A nanobody against the sulfurtransferase complex subunit TusB

Target, TusB from Microbulbifer: MTLHIVSKSPYTSSALKECLGAFAQDDSLLLIEDGVYALRHEALETVPSTQIFCLEEDVAARGQQKLAANMDRVEMIDDARWVQLCTQHQPIVSWFR

Starting nanobody: QVQLVESGGGLVQPGGSLRLSCAASGFTISDYLMTWVRQAPGKGPEWIAVIIGGRGATRTDSTKGRFTISRDNAKNTLYLQMTSLKPEDTALYYCAKMPNYPDEPDYRGPGTQVTVSS

The predicted pose of the binder on its target:
């Protein structure tokens, strides 16, 4: 069960698209930094998992907290929960190129 | 070739501080998710900190806010600042480089021993 971390906006990078090409049904998605803009992007609707996480500080800094709070399949998490997610998954893959 | 070399460990009294360093070569650390992991005798590995891009996070449930991850991109070096050290922090500390693609291997260093004892 893989944790995919996406840190680039789908509007400026192919990171989310590449991630989705490798995304298995039981995998989890974590959106950080500019990756939180994926919450506004239609590609997110194609994610087969209900396990979508985003960092609350990054969401707040980019004005996305209202959108994230209204999405049932999205959980806003803090730093401690982020590290716990890393311990609960193997492998961990970062998509920020 | 990828290499990770930790330093800065040693024997320290309870309440003391240490700064661990992880010197990286063969890749640019700012391009990857980097981690600090510790392994105490007889226990499994414990992920204690992660950093990617300009963002780091620590495991506050076990470290109680006493540890901070950082990096110096010019020196290609990862750091773990530890304060208020306790005997339960005694472990082998190593850094690791996580892959950017699902079929790449992760890499880890040999680690640096931290021993907290009076």
């Amino acid at each position: 069960m893989t944790l995919h971390i996406v840190s680039k906006s789908p509007y400026t990078s192919s990171a989310l698209k590449e991630c989705l090409g490798a995304f298995a049904q039981d995998d989890s998605l974590l959106l950080i930094e500019d990756g939180v803009y994926a919450l506004r992007h239609e590609a997110l609707e194609t994610v087969p998992s209900t396990q979508i996480f985003c960092l609350e500080e990054d969401v707040a800094a980019r004005g996305q907290q209202k959108l994230a709070a209204n999405m049932d399949r999205v959980e806003m998490i803090d730093d401690a929960r982020w590290v716990q997610l890393c311990t609960q998954h193997q492998p961990i893959v970062s998509w920020f190129r | 070739q990828v290499q990770l070399v930790e330093s800065g460990g040693g024997l320290v009294q309870p309440g003391g501080s240490l700064r661990l360093s992880c010197a990286a070569s063969g890749f640019t650390i700012s391009d990857y998710l980097m981690t600090w992991v510790r392994q105490a005798p007889g226990k499994g590995p414990e992920w204690i900190a992660v950093i990617i891009g300009g963002r780091g996070a620590t495991r506050t449930d076990s470290t109680k806010g006493r540890f901070t991850i950082s990096r110096d991109n010019a020196k290609n070096t990862l750091y773990l600042q530890m304060t208020s050290l306790k005997p339960e922090d005694t472990a082998l500390y190593y850094c690791a480089k996580m892959p950017n693609y699902p079929d790449e291997p992760d890499y880890r260093g040999p680690g640096t021993q931290v021993t907290v004892s009076s």

The site on TusB has an acidic patch (Glu33, Glu57, Asp58, Asp79), a largely nonpolar helical face (Trp82, Val83, Cys86, Thr87), and a strand (Ile92 to Ser94) that leads into an aromatic tail (Trp95, Phe96). In the starting model, the nanobody's CDR2 covers the acidic patch and target Trp82, its framework residue Trp47 rests between helix and strand, and its CDR3 runs along the strand.

All structures and effects on binding described here come from calculation rather than experiment. Residues are numbered sequentially along each chain, not by an antibody scheme. Every mutation is in the binder, and each round is compared with the parent, the best design up to that point.

1. Asn100→Tyr is predicted to be harmless but no improvement, so the parent stays. In CDR3, the asparagine hydrogen-bonds to target Ser94, whereas the tyrosine lies against the target from Ser94 to Arg97. The broader surface contact may roughly repay the lost polar bond.

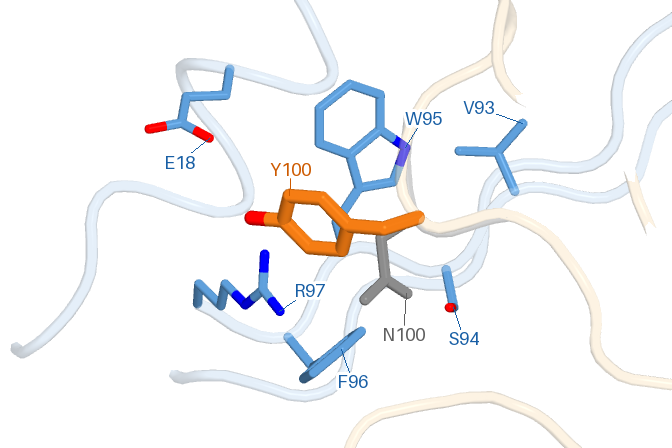
Asn100→Tyr, with the old side chain in gray, the new one in orange, and target Glu18 and Val93 to Arg97 in blue. In every panel, a dashed line is a polar contact in that particular model; some don't hold up in repeat predictions, and the text doesn't count them.

2. Ser30→Ile leaves predicted affinity about the same and is not kept. This CDR1 serine only grazes target Phe96, and isoleucine finds no lasting contact, so its added nonpolar surface apparently goes unused.

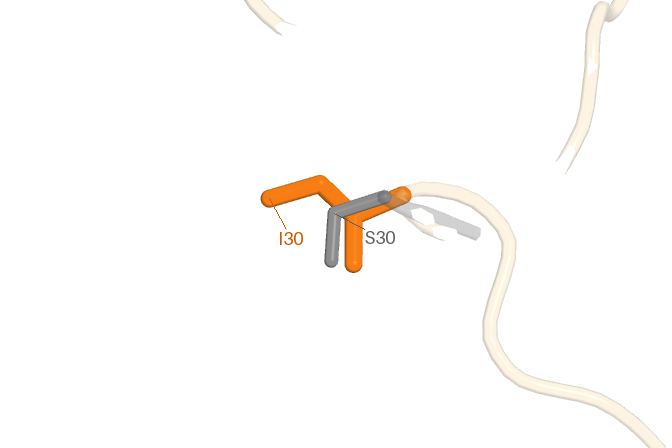
Ser30→Ile, with no target residue near enough to be shown.

3. Gly53→Ala gives a poorer predicted binder. The CDR2 glycine sits at the fringe of target Glu33, and with alanine the complex cannot be modelled reliably. The loop may need a backbone shape or a close fit that only glycine allows.

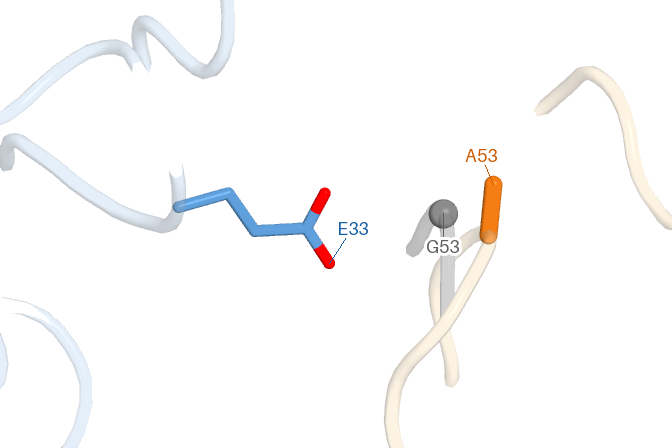
Gly53→Ala beside target Glu33.

4. Ser30→Arg ranks level with the parent, which is retained. Like isoleucine, arginine gives up the faint contact with target Phe96 and forms no stable one in its place. That such different side chains fare alike suggests a position outside the working interface.

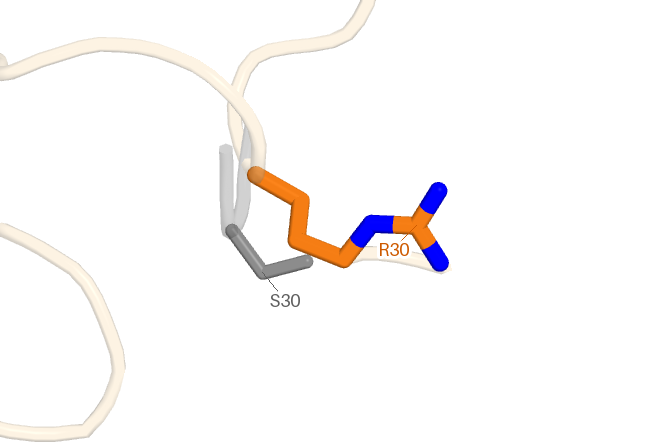
Ser30→Arg, with no target residue within drawing range.

5. Arg55→Ile is predicted to be harmful. This CDR2 arginine forms salt bridges with target Glu57, Asp58 and Asp79, lies against target Glu33, Leu55 and Trp82, and makes a backbone hydrogen bond to that Glu33. The variant has no dependable placement on TusB. A short, neutral side chain presumably cannot replace one that carries a positive charge into the acidic patch.

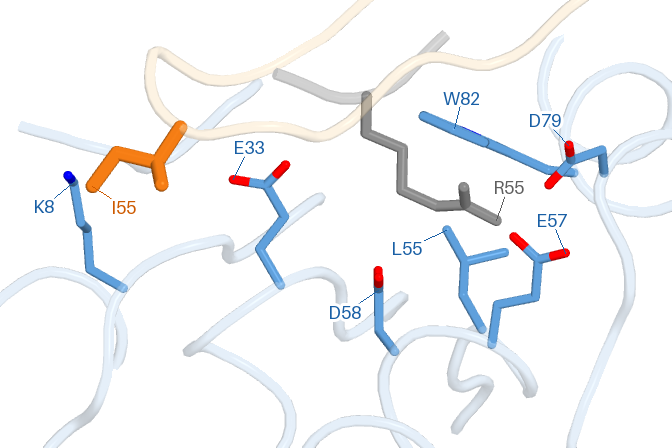
Arg55→Ile laid onto the parent's pose, among target Glu33, Leu55, Glu57, Asp58, Asp79 and Trp82.

6. Asp31→Ser, Ile52→Leu and Asp106→Ser together raise predicted affinity, and this design becomes the parent. In CDR2, Leu52 keeps the isoleucine's contacts with target Ile32, Trp82 and Phe96 and also reaches target Ile5 and Ser94. Position 31 in CDR1 meets target Phe96 before and after, while position 106 in CDR3 has no stable contact in either form. Binder Met98 now settles against target Ile92. Leucine may fit the nonpolar surface better, and shedding negative charge may suit an acidic site, but this round cannot apportion the credit.

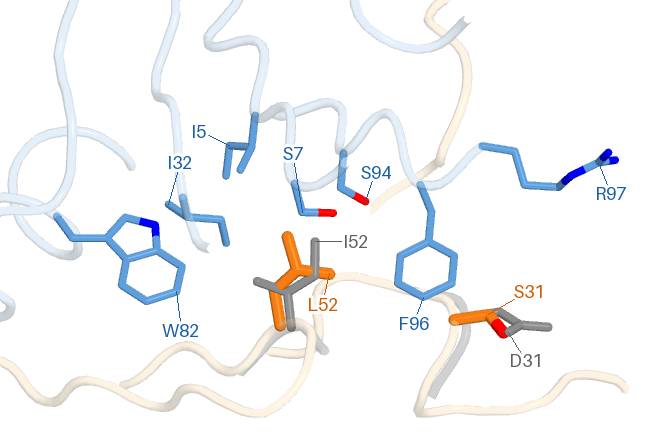
Ile52→Leu and Asp31→Ser, with target residues including Ile5, Ile32, Trp82, Ser94 and Phe96.

7. Met98→Glu makes a better predicted binder and is carried forward. Both CDR3 side chains lean on target Ile92, so the local contact does not explain the gain. Elsewhere, binder Trp47 gains a backbone hydrogen bond to target Thr87, binder Val50 meets target Val83, and binder Tyr101 meets target Arg97, while binder Gly54 loses its backbone bond to target Glu33. The benefit may come from a small reseating of the whole interface.

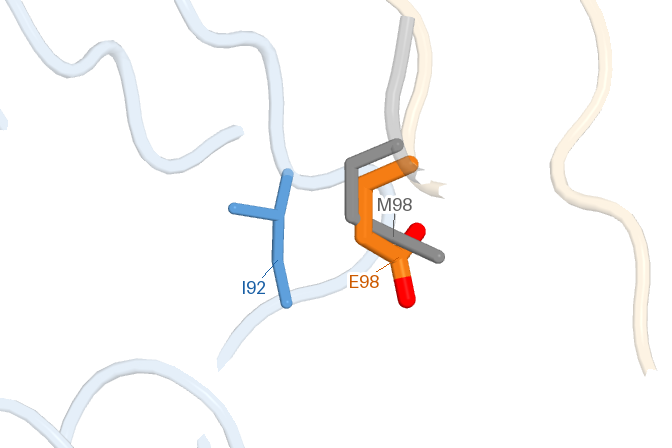
Met98→Glu next to target Ile92.

8. With Pro99→Val, predicted affinity is much lower. Valine preserves this CDR3 position's main-chain hydrogen bond with target Ser94, adds one with target Ile92 and touches target Val93. Other contacts appear too, including hydrogen bonds from binder Gly54 and Tyr101 to target Glu33 and Glu18, respectively. However, binder Trp47 loses its contact with target Cys86 and its bond to target Thr87, and binder Glu98 leaves target Ile92. Proline's ring may hold the loop in a shape worth more than the added bonds.

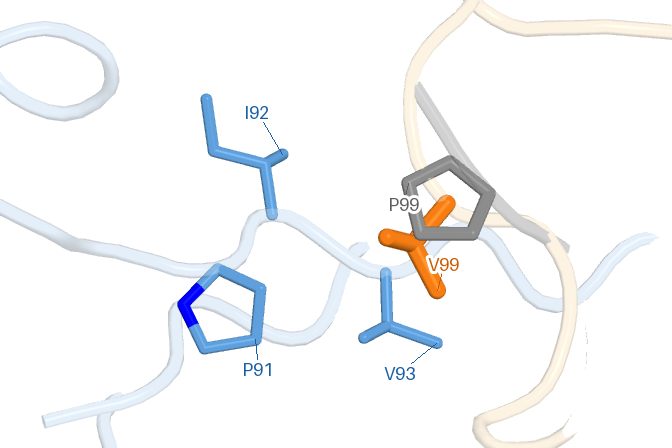
Pro99→Val alongside target Pro91, Ile92 and Val93.

9. The combination of Arg55→Leu, Pro99→Ala and Asn100→Glu ranks far lower. No trustworthy bound model emerges. The mutations remove the charge that pairs with the target's acidic patch, the proline that lies along its strand, and the asparagine that hydrogen-bonds to its Ser94 and, through backbone, Arg97. Any of these could contribute.

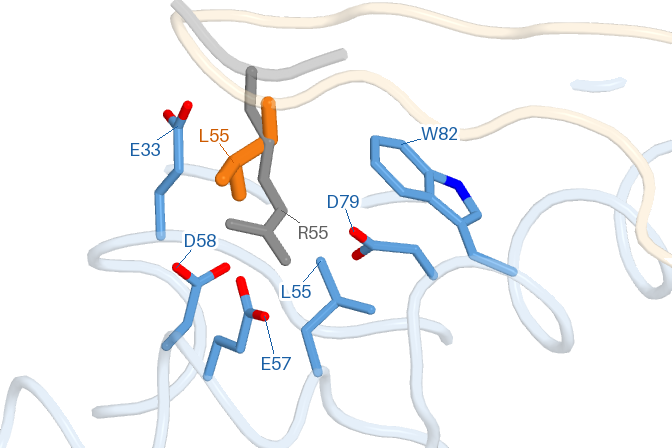
Arg55→Leu with target Glu33, Leu55, Glu57, Asp58, Asp79 and Trp82.

10. Arg55→Ile, Glu98→Asp and Asn100→Leu yield a much poorer predicted binder. Its position on TusB is again uncertain. Arg55→Ile was unfavorable alone in round 5. Shortening the side chain beside target Ile92 and removing the amide that bonds to target Ser94 may add to the cost, though neither is isolated here.

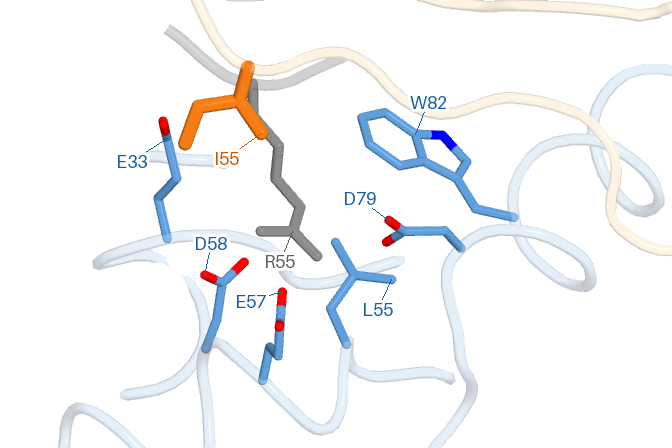
Arg55→Ile superimposed on the parent's pose, near target Glu57, Asp58, Asp79 and Trp82.

11. Ser31→Asp, which reverses one mutation of round 6, lowers predicted affinity. Aspartate makes fuller contact with target Phe96 than serine now does, yet binder Trp47 loses its backbone bond to target Thr87. A carboxylate is costly to shield from water against an aromatic ring, which may be why the neutral serine is preferred in this parent.

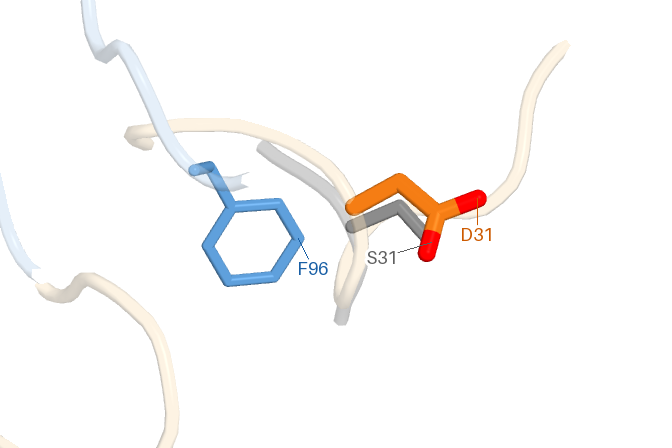
Ser31→Asp beside target Phe96.

12. Gly56→Pro is predicted to be very helpful and gives the new parent. Either residue merely brushes target Asp79. Nearby, binder Arg59 gains contact with target Gln84, and binder Arg55 loses contact with target Leu55. These small shifts hardly explain so large a gain. Proline restricts the backbone, and it may fix CDR2 in its bound shape right beside the salt-bridging arginine.

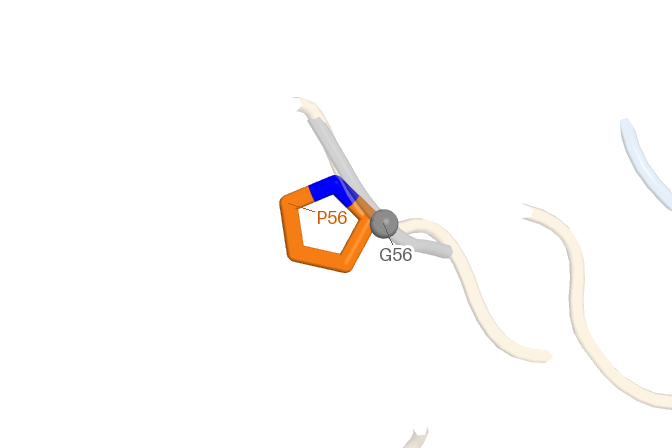
Gly56→Pro, with no target residue close enough to appear.

13. Pro99→Val, repeated in the new parent, ranks lower. Valine retains the main-chain pairing with target Ser94, adds further backbone bonding to it and rests against target Val93. Extra contact again fails to compensate, which supports a conformational role for the proline.

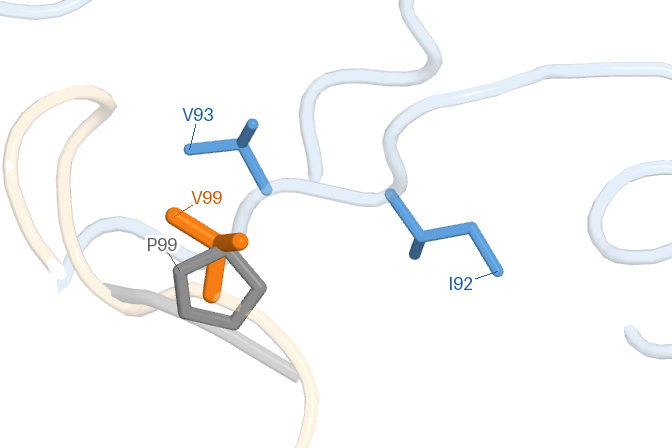
Pro99→Val with target Ile92 and Val93.

14. Arg59→Tyr, Pro99→Ile and Pro102→Val are together predicted to be very harmful. In CDR2, Arg59 lies against target Val83 and Gln84, whereas tyrosine only skims that helix. In CDR3, Ile99 adds contacts with target Pro91 and Val93 and a main-chain bond with target Ile92, while Val102 keeps target Trp95 but trades target Val93 for Ala22. Binder Thr58 comes onto the helix, but binder Leu52 parts from target Ser94, and binder Arg55 loses its salt bridges to target Glu57 and Asp79. The weakened charge pairing is a plausible cause, though no single mutation can be blamed.

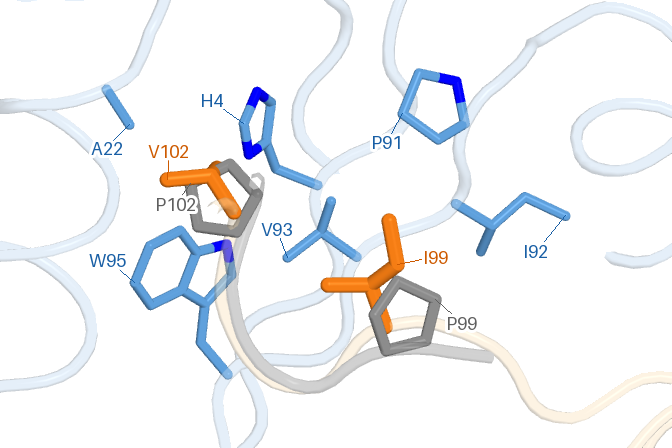
Pro99→Ile and Pro102→Val, with target residues including Ala22, Pro91, Ile92, Val93 and Trp95.

15. After Ser30→Thr, Leu52→His and Glu98→Arg, predicted affinity is far lower. Position 30 remains at the margin of target Phe96. His52 hydrogen-bonds to target Ser94 but sets a polar ring among target Ile32, Trp82 and Phe96, and Arg98 scarcely reaches target Ile92. Binder Asn100 gains contact with target Phe96, while binder Trp47 loses its bond to target Thr87 and its contact with target Gln90, and binder Arg59 leaves target Gln84. Burying the histidine and reversing the charge at 98 are both candidates for the loss.

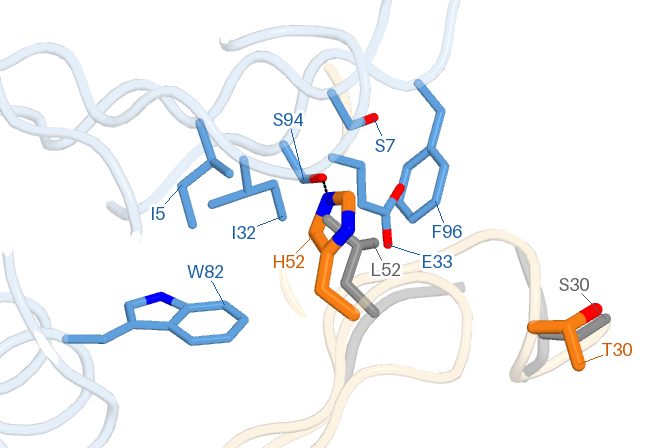
Leu52→His and Ser30→Thr, with target residues including Ile32, Trp82, Ser94 and Phe96.

16. Leu33→Asn ranks much lower. This CDR1 leucine makes only light contact with target Ile5, Trp82, Ile92 and Ser94, yet the variant has no convincing bound arrangement. Leucine probably helps fill a mostly nonpolar space, where an amide would lose water without finding adequate partners.

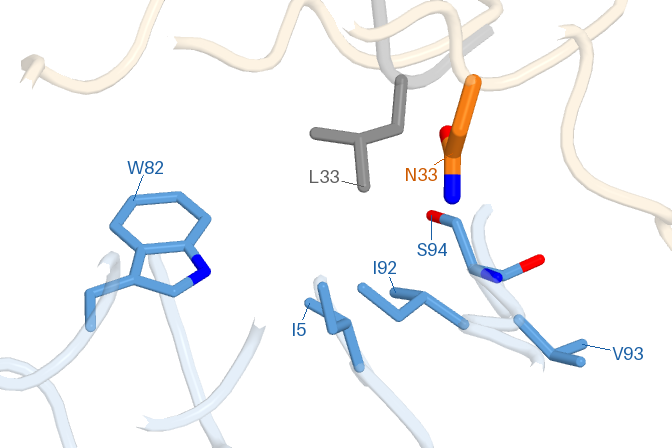
Leu33→Asn among target Ile5, Trp82, Ile92, Val93 and Ser94.

The best design is that of round 12, which carries Asp31→Ser, Ile52→Leu, Gly56→Pro, Met98→Glu and Asp106→Ser. It is a far better predicted binder than the starting nanobody, and its interface is modelled with confidence.

Final nanobody: QVQLVESGGGLVQPGGSLRLSCAASGFTISSYLMTWVRQAPGKGPEWIAVILGGRPATRTDSTKGRFTISRDNAKNTLYLQMTSLKPEDTALYYCAKEPNYPDEPSYRGPGTQVTVSS

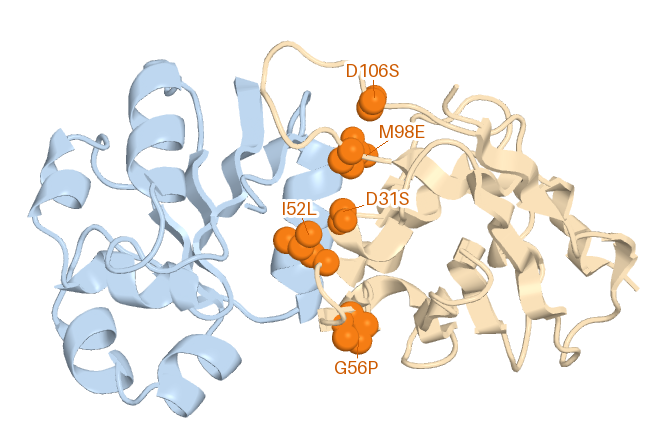
The final complex, with TusB in pale blue, the nanobody in pale orange and the side chains that differ from the start as orange spheres.

The predictions favor a binder that engages the acidic patch, the helix and the strand together. For the patch, they favor a long, positive side chain at binder position 55, where arginine pairs with target Glu57, Asp58 and Asp79, in a loop with glycine at 53 and proline at 56. The target helix is covered by binder Trp47, Val50, Ala57 and Arg59, with Trp47 also making a backbone bond to target Thr87. Along the strand and tail, binder Pro99 pairs with the main chain of target Ser94, and binder Glu98, Tyr101 and Pro102 rest on target Ile92, Arg97 and Trp95, respectively. Leucine is favored at binder position 33 and neutral serine at 31. Leucine also appears to suit position 52, although it was changed only alongside other mutations. Position 30 tolerates varied side chains, and 100 accepts tyrosine as well as asparagine.

The predictions disfavor aliphatic replacements for binder Arg55, even the small enlargement of Gly53 to alanine, a polar amide at 33, aspartate at 31 and the loss of Pro99. Added contacts alone are a poor guide on this surface, where charge pairing and, by inference, loop shape count for more.